User: Which surface does this minibinder cover? Its target is a STAS/SEC14 domain-containing protein from an Anaerolineales bacterium, possibly just one domain of it.

Target sequence: MKLIEGRNGYLYVEYSEPYQFNNLVDMMNEVLVVCETESYQKFLVNISNMTGKVAPMERFELAVKGASLFLYKGKYAVVYRKEEINRFAETVSVNRGLNARIFSDMDEAMKWLGVNKEQ

Starting binder: SRRRRRRRRRRRRRGRKATEEEEEEIARAHRRNIPRLLEFSSAVVEKILSRVRQIDEEEGEMTEADVLAEVDKLLSEAEASSGSSGARRRRRQQ

Predicted structure:
Amino acid sequence: MKLIEGRNGYLYVEYSEPYQFNNLVDMMNEVLVVCETESYQKFLVNISNMTGKVAPMERFELAVKGASLFLYKGKYAVVYRKEEINRFAETVSVNRGLNARIFSDMDEAMKWLGVNKEQ
Amino acid sequence: SRRRRRRRRRRRRRGRKATEEEEEEIARAHRRNIPRLLEFSSAVVEKILSRVRQIDEEEGEMTEADVLAEVDKLLSEAEASSGSSGARRRRRQQ
Repeated sequence: MKLIEGRNGYLYVEYSEPYQFNNLVDMMNEVLVVCETESYQKFLVNISNMTGKVAPMERFELAVKGASLFLYKGKYAVVYRKEEINRFAETVSVNRGLNARIFSDMDEAMKWLGVNKEQ
Repeated sequence: SRRRRRRRRRRRRRGRKATEEEEEEIARAHRRNIPRLLEFSSAVVEKILSRVRQIDEEEGEMTEADVLAEVDKLLSEAEASSGSSGARRRRRQQ
């Protein structure tokens, strides 16, 4: 499943299909188009149900592409698998111009992002 | 399921501690490498990533530490070629 959905005060993005590098890059580009046209400032990206393994080289490339595309474009909370999170968290948090963090818990992600499930 | 619980319970504390030290080293490498990469043009960045990918294909299964070490090496080479600040050599052509 792939979903991009406007909610009260944030954009919700979900990718729950098997990992494919090009599919994630395509998703990033789709989100970027929405950022440019819909004026969202907060983004909740849920990839906690994505399956498959991400090779170390591809993990680094995705982090670089994400930082490059989304620099200065808002605040991002990413929810990812607990067993993979530490490496992604370190990659994203070192970029000073990208306001993003990675979580293994949806509620903690939403709390940090400053959004609620309620309308 | 029972298989997933058995895998979680077999994870040793010593392995977790070693992973934490590796993750600290990886974090330090990221903090050093990504800002440096972002100061170069997209073409230079893609050349560096392509070179690391080629090495990964030739040797197979690079760890994250291996990737970051190779990136650090290639960045240092690119910075040295560009002169003393990672700036283009043509700055003197004012």

Expert: It covers a mostly helical face, where the target's Pro56, Met57, Phe60 and Val94 offer nonpolar surface near the charged Arg59, Glu61, Lys65 and Arg87. All structures and binding outcomes here are computed estimates, not measurements. Each variant is compared with the parent sequence, meaning the best design so far.

User: What does I26V do to the binder?

Expert: Ile26, in the binder's second helix, has no lasting contact with the target. The variant scores level with the parent sequence and is not kept. Valine makes no steady contact either, so the missing methyl group probably matters little.

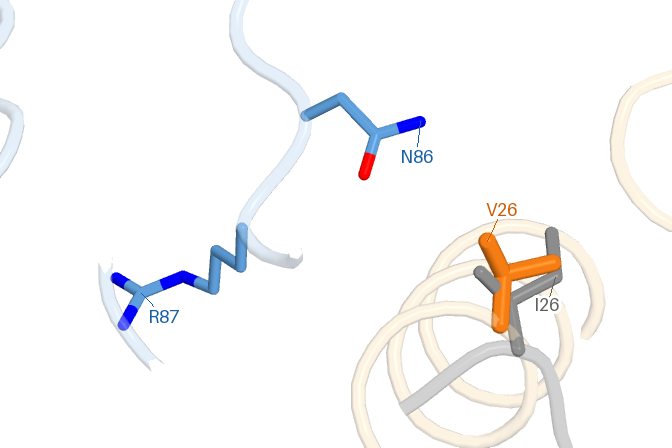
The I26V site near the target's Asn86 and Arg87, with the old side chain gray, the new one orange and target residues blue. Here and below, any dashes link polar atoms that lie close in one sampled model; the discussion ignores those that don't recur across predictions.

User: And M62D?

Expert: The binder's Met62 lies in a loop and grazes the target's Pro56. Computed binding goes down, and the variant cannot be placed reliably on the target. A short, charged side chain may suit this loop poorly.

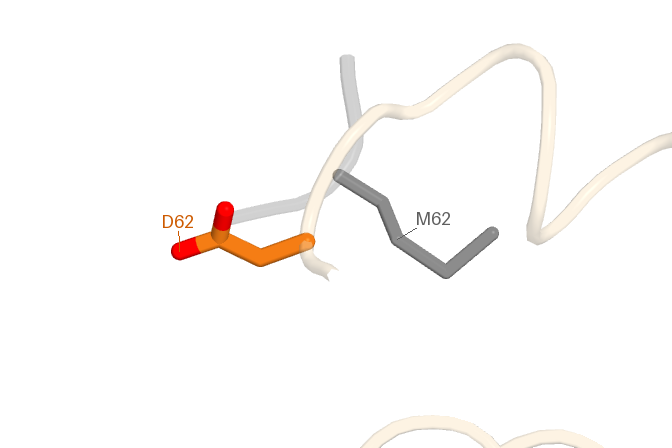
The M62D site, with no target residue near enough to draw.

User: What about M62F at the same position?

Expert: This replaces the same light touch on the target's Pro56, and it scores below the parent sequence. Its binding geometry is uncertain. Since both aspartate and phenylalanine fall short, the loop may prefer a flexible aliphatic chain, and hydrophobicity alone seems insufficient.

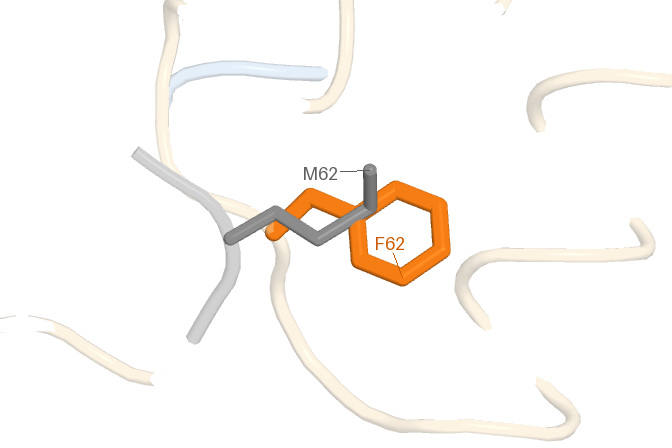
The M62F site, with no target residue in drawing range.

User: How does H30D/L49F/E64D fare?

Expert: The binder's His30, in the second helix, rests against the target's Phe60, Thr91 and Val94. Leu49, in its third helix, meets the target's Met57 and Phe60. Glu64, in its fourth, lies against the target's Pro56 and forms salt bridges with Arg59 and Arg87. The predicted effect is negative, and no dependable arrangement emerges. Three interface positions change together, so none can be blamed individually.

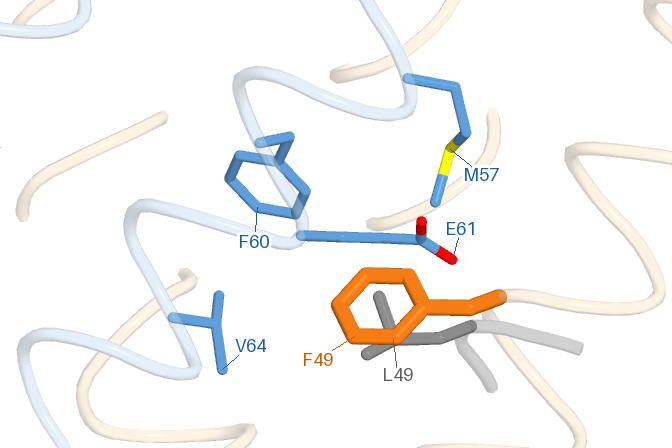
The L49F mutation beside the target's Met57, Phe60, Glu61 and Val64.

User: What happens with E64R alone?

Expert: It replaces the binder glutamate that touches the target's Pro56 and pairs with two arginines. Computed binding falls, leaving the placement unclear. A positive charge beside the target's Arg59 and Arg87 would plausibly turn attraction into repulsion.

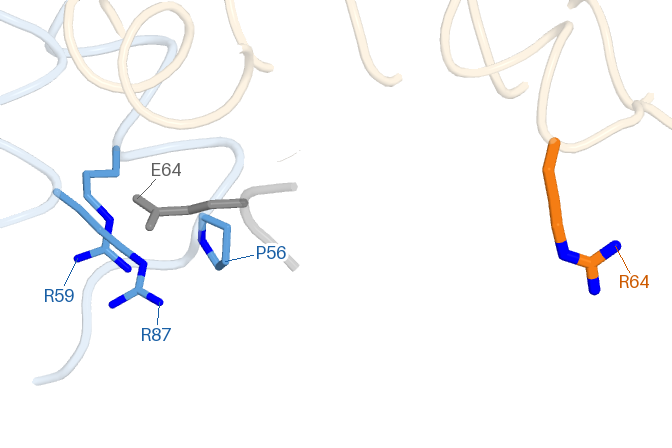
E64R laid onto the parent sequence's pose, near the target's Pro56, Arg59 and Arg87.

User: And L38F/E46I/L49F?

Expert: The binder's Leu38, in the second helix, has no steady partner. In its third helix, Glu46 forms a salt bridge with the target's Lys65, and Leu49 meets the target's Met57 and Phe60. This variant scores below the parent sequence and has no trustworthy pose. Losing the charge pair or crowding the interface with rings could be responsible, but neither is isolated.

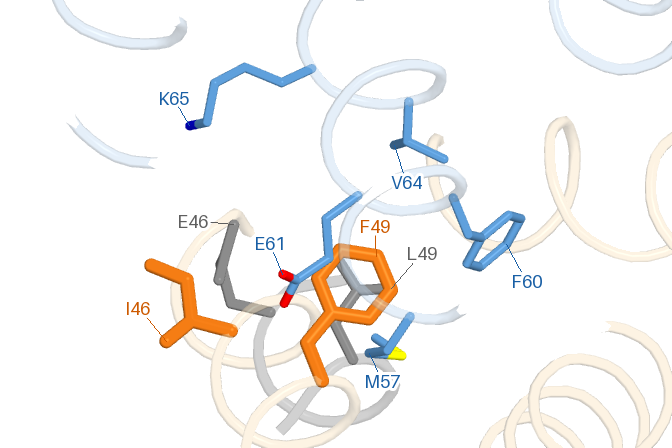
L49F and E46I beside the target's Met57, Phe60, Glu61, Val64 and Lys65.

User: What does I26E change?

Expert: The binder's Ile26 has no regular target contact to give up. The predicted effect is neutral, so the starting design remains the parent sequence. The new glutamate finds no stable partner, and the salt bridge from the binder's Glu23 to the target's Arg87 disappears, suggesting that this pair is dispensable here.

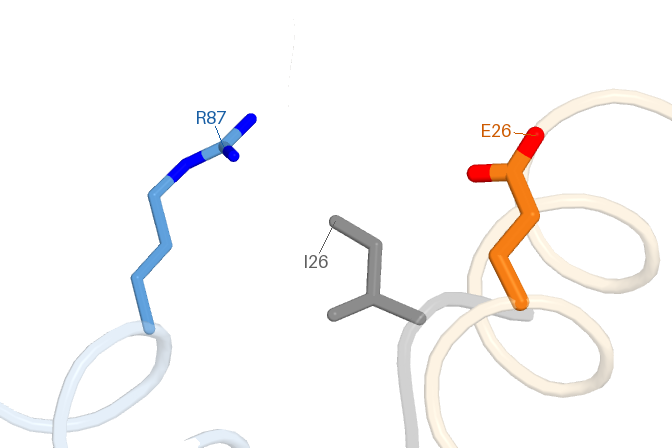
The I26E site near the target's Arg87.

User: What about H30A?

Expert: It removes the binder's ring that lies against the target's Phe60, Thr91 and Val94. Computed binding goes up, and this becomes the parent sequence.

Alanine touches only the target's Thr91. The binder's Ile26 now reaches the target's Phe88, and its Glu24 takes over from Glu23 in the salt bridge to the target's Arg87. The smaller side chain probably lets the helix settle differently, even though the binder's Arg31 comes close to the like charge of that arginine.

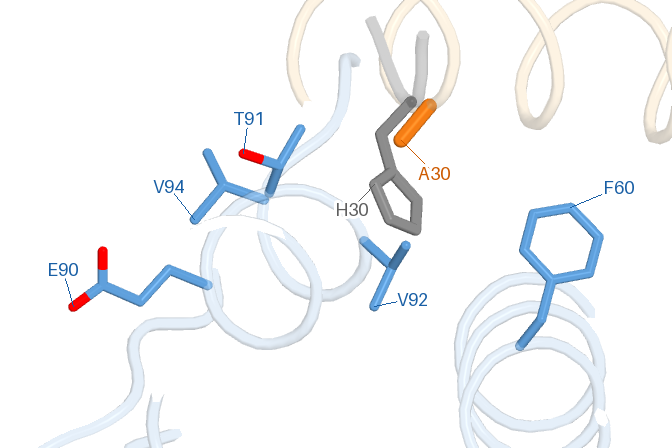
H30A among the target's Phe60, Glu90, Thr91, Val92 and Val94.

User: How does E64A compare with that?

Expert: In this parent sequence, the binder's Glu64 sits against the target's Pro56 and Phe88 and hydrogen bonds to Asn86. The variant scores lower. Alanine only brushes the target's Pro56. New contacts appear elsewhere, but the binder's Leu49 loses the target's Met57 and Phe60, and its Val67 loses Pro56. A longer side chain at binder position 64 probably helps hold the helices in place.

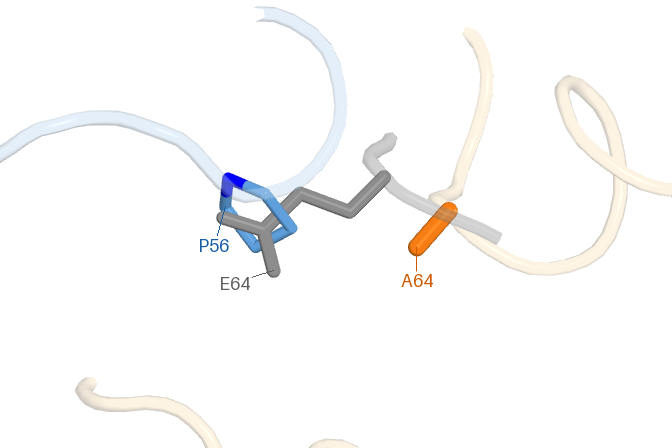
E64A near the target's Pro56, with the old binder laid onto the new pose.

User: And L49N?

Expert: The binder's Leu49 now nestles among the target's Met57, Phe60, Glu61 and Val64. Computed binding drops sharply, and the variant finds no reliable placement. A polar amide is probably a poor substitute for leucine in such a largely nonpolar patch.

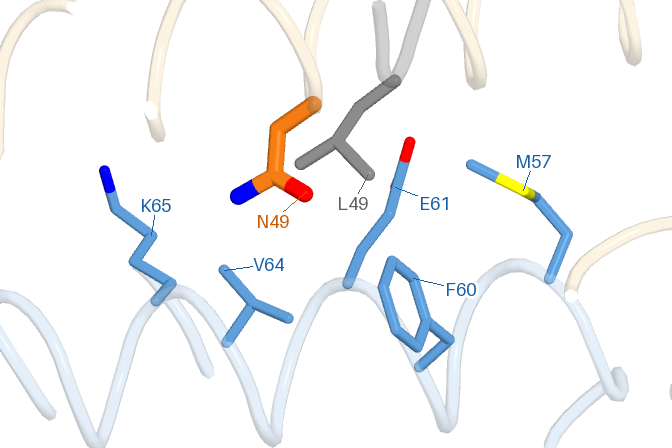
L49N beside the target's Met57, Phe60, Glu61, Val64 and Lys65.

User: What does T63K do?

Expert: Thr63, in the binder's loop, skims the target's Pro56. The predicted effect is negative. Lysine keeps that faint contact, and the binder's Glu61 also reaches the proline, but its Leu49 loses the target's Met57 and its Glu23 loses the target's Arg87. A shift in seating may be the cause, since the local contact explains little.

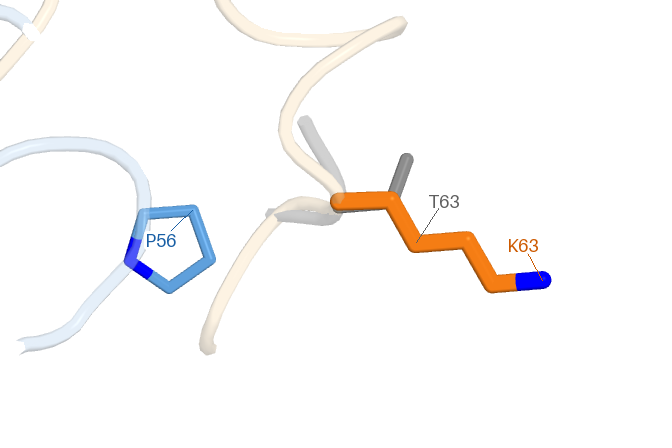
The T63K site near the target's Pro56.

User: What about E64M?

Expert: Again the binder's Glu64 gives up its contacts with the target's Pro56 and Phe88 and its hydrogen bond to Asn86. The variant scores above the parent sequence and replaces it.

Methionine lies against the target's Pro56, Arg59 and Phe88, while the binder's Ala30 loses Thr91 and its Arg31 is no longer close to the target's Arg87. Given the alanine and arginine results, this site seems to favor a long, uncharged side chain that covers nonpolar surface.

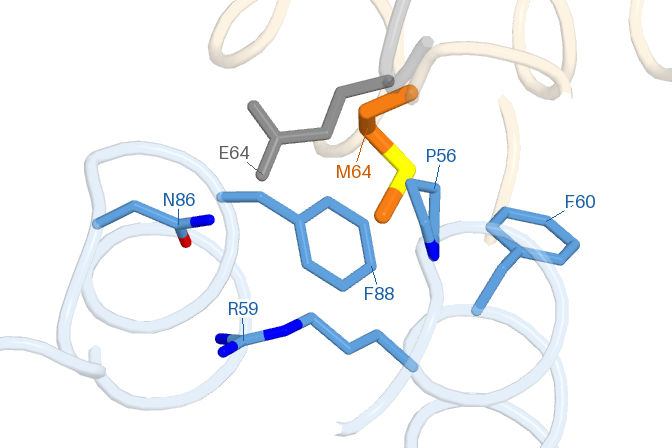
E64M among the target's Pro56, Arg59, Phe60, Asn86 and Phe88.

User: How does E20D/L38S/R53H fare?

Expert: The binder's Glu20, in the second helix, has no steady contact. Its Leu38 now rests on the target's Ala67 and Ser68, and Arg53, in its third helix, forms a salt bridge with the target's Glu61. The predicted effect is strongly negative, with no credible pose. Losing the leucine's packing, the charge pair or both could explain it.

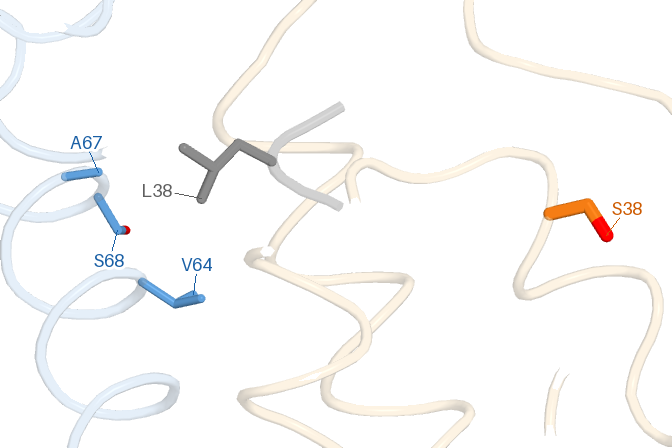
L38S laid onto the parent sequence's pose, near the target's Val64, Ala67 and Ser68.

User: And E61Q in the binder?

Expert: The binder's Glu61 is a loop residue without a persistent target contact. Computed binding is essentially unchanged, and the mutation is not kept. Glutamine also stays free of the target, so the charge seems unimportant in this parent sequence.

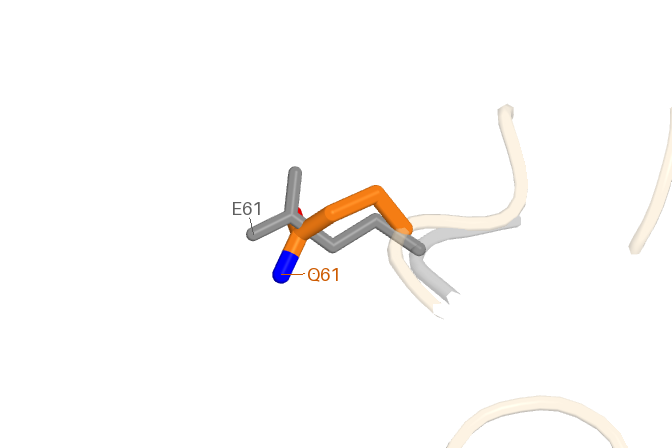
The E61Q site, with no target residue close enough to show.

User: What happens with E23V?

Expert: The binder's Glu23, in the second helix, leans against the target's Arg87. The variant scores below the parent sequence. Valine hardly reaches that arginine. The binder's Ile34 gains the target's Val64, but its Ile26 and Ala27 lose Phe88 and Thr91, respectively. The short, branched side chain may seat this end of the helix less well.

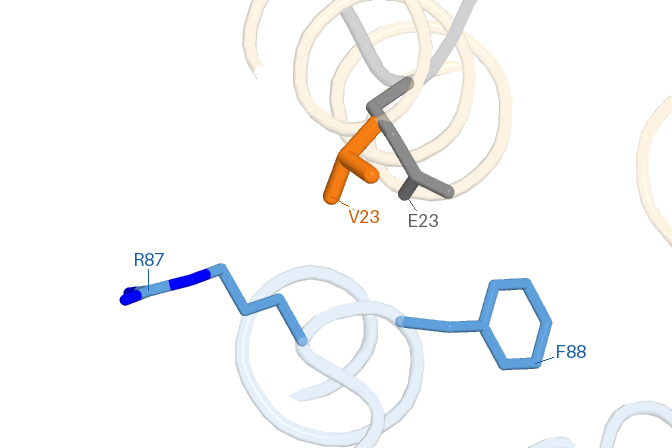
E23V near the target's Arg87 and Phe88.

User: What about E23K/L38I/M62A?

Expert: The binder's Glu23 meets the target's Arg87, its Leu38 meets Ala67 and Ser68, and its Met62 grazes Pro56. Computed binding goes down steeply, and the arrangement is uncertain. Lysine could repel the target's Arg87, though the altered packing at the other two positions may matter as much.

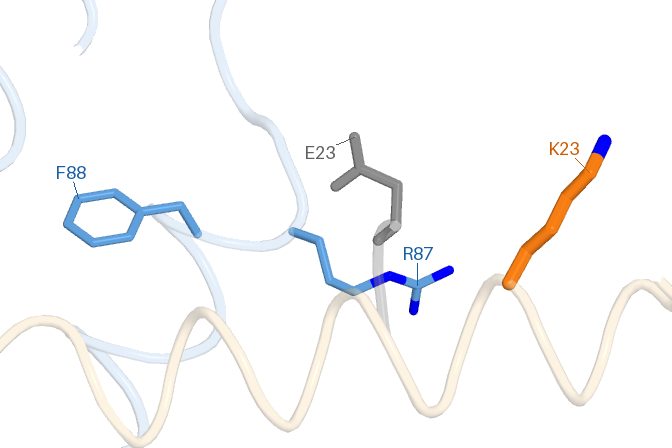
E23K laid onto the parent sequence's pose, near the target's Arg87 and Phe88.

User: And D56N/M62L/L74F?

Expert: The binder's Asp56, in the third helix, just reaches the target's Met57, and its Met62 grazes the target's Pro56. Leu74, in its fourth helix, has no steady contact. The predicted effect is positive, and all three mutations enter the parent sequence.

Asparagine sits more fully against the target's Met57, leucine keeps the light touch on Pro56, and phenylalanine has no regular target partner. The binder's Glu61 gains the target's Ala55 and Pro56. Removing a charge beside the target's methionine may help, but no single mutation can take the credit.

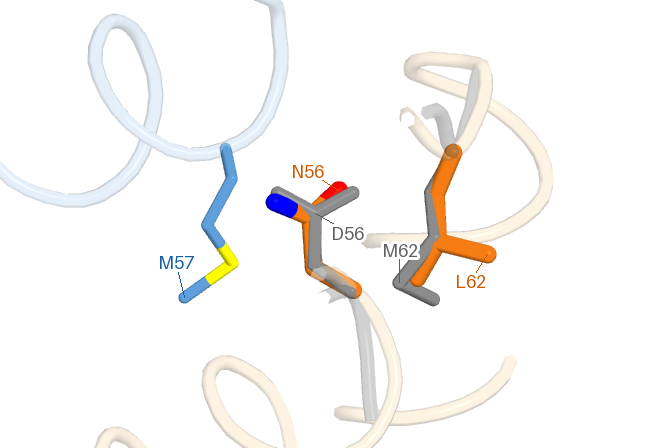
D56N and M62L near the target's Met57.

User: What does R88L do?

Expert: Arg88, in the binder's fifth helix, has no lasting target contact. The variant scores about the same and is set aside. Leucine makes no steady contact either, probably because the position lies outside the interface.

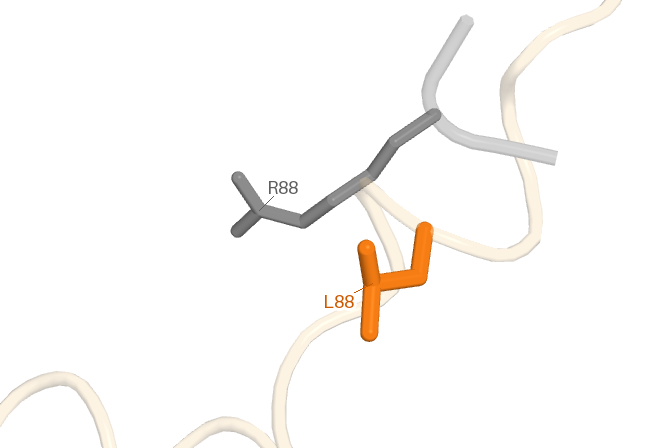
R88L with the old binder laid onto the new pose and no target residue near enough to draw.

User: How does V45T/E61Q/G86A fare?

Expert: The binder's Val45, in the third helix, brushes the target's Val64. Its Glu61 now lies against the target's Ala55 and Pro56, while its loop residue Gly86 has no steady partner. The variant scores far below the parent sequence.

Threonine still brushes the target's Val64, glutamine keeps only Pro56, and alanine stays clear. The binder's Glu46 even gains a salt bridge to the target's Lys65, and its Met64 reaches Phe60. These contacts do not explain so large a drop. E61Q was neutral before, but that was without this loop contact, so it cannot be ruled out.

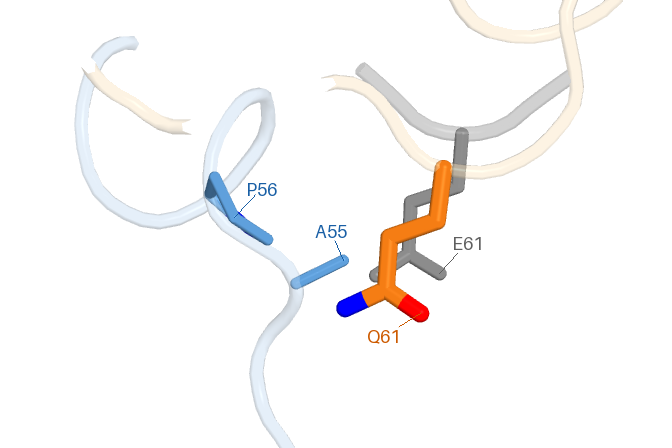
E61Q beside the target's Ala55 and Pro56.

User: Which design is best overall?

Expert: The one carrying H30A/D56N/M62L/E64M/L74F. Its predicted binding is far above the starting design's, and its interface is modelled with confidence.

Final binder: SRRRRRRRRRRRRRGRKATEEEEEEIARAARRNIPRLLEFSSAVVEKILSRVRQINEEEGELTMADVLAEVDKFLSEAEASSGSSGARRRRRQQ

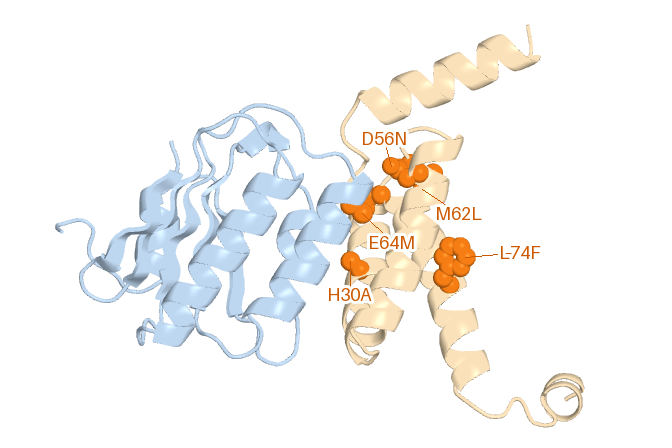
The final complex, with the target pale blue, the binder pale orange and side chains that differ from the start as orange spheres.

User: What does this target want from a binder?

Expert: The predictions favor nonpolar cover for the target's Phe60, supplied by the binder's Ile34, Leu37, Leu49, Val67, Leu68 and Val71. The binder's Val52, Asn56 and Val67 cover the neighboring Met57. They also favor a small residue at binder position 30 and a long, uncharged one at 64, both of which meet the target's Phe88, with Met64 also covering Pro56.

Around that patch, the binder's Glu24, Glu39 and Arg53 pair with the target's Arg87, Arg96 and Glu61, respectively, though none of these pairs is tested alone. On the binder, the predictions argue against asparagine at 49, alanine or arginine at 64, aspartate or phenylalanine at 62, lysine at 63 and valine at 23.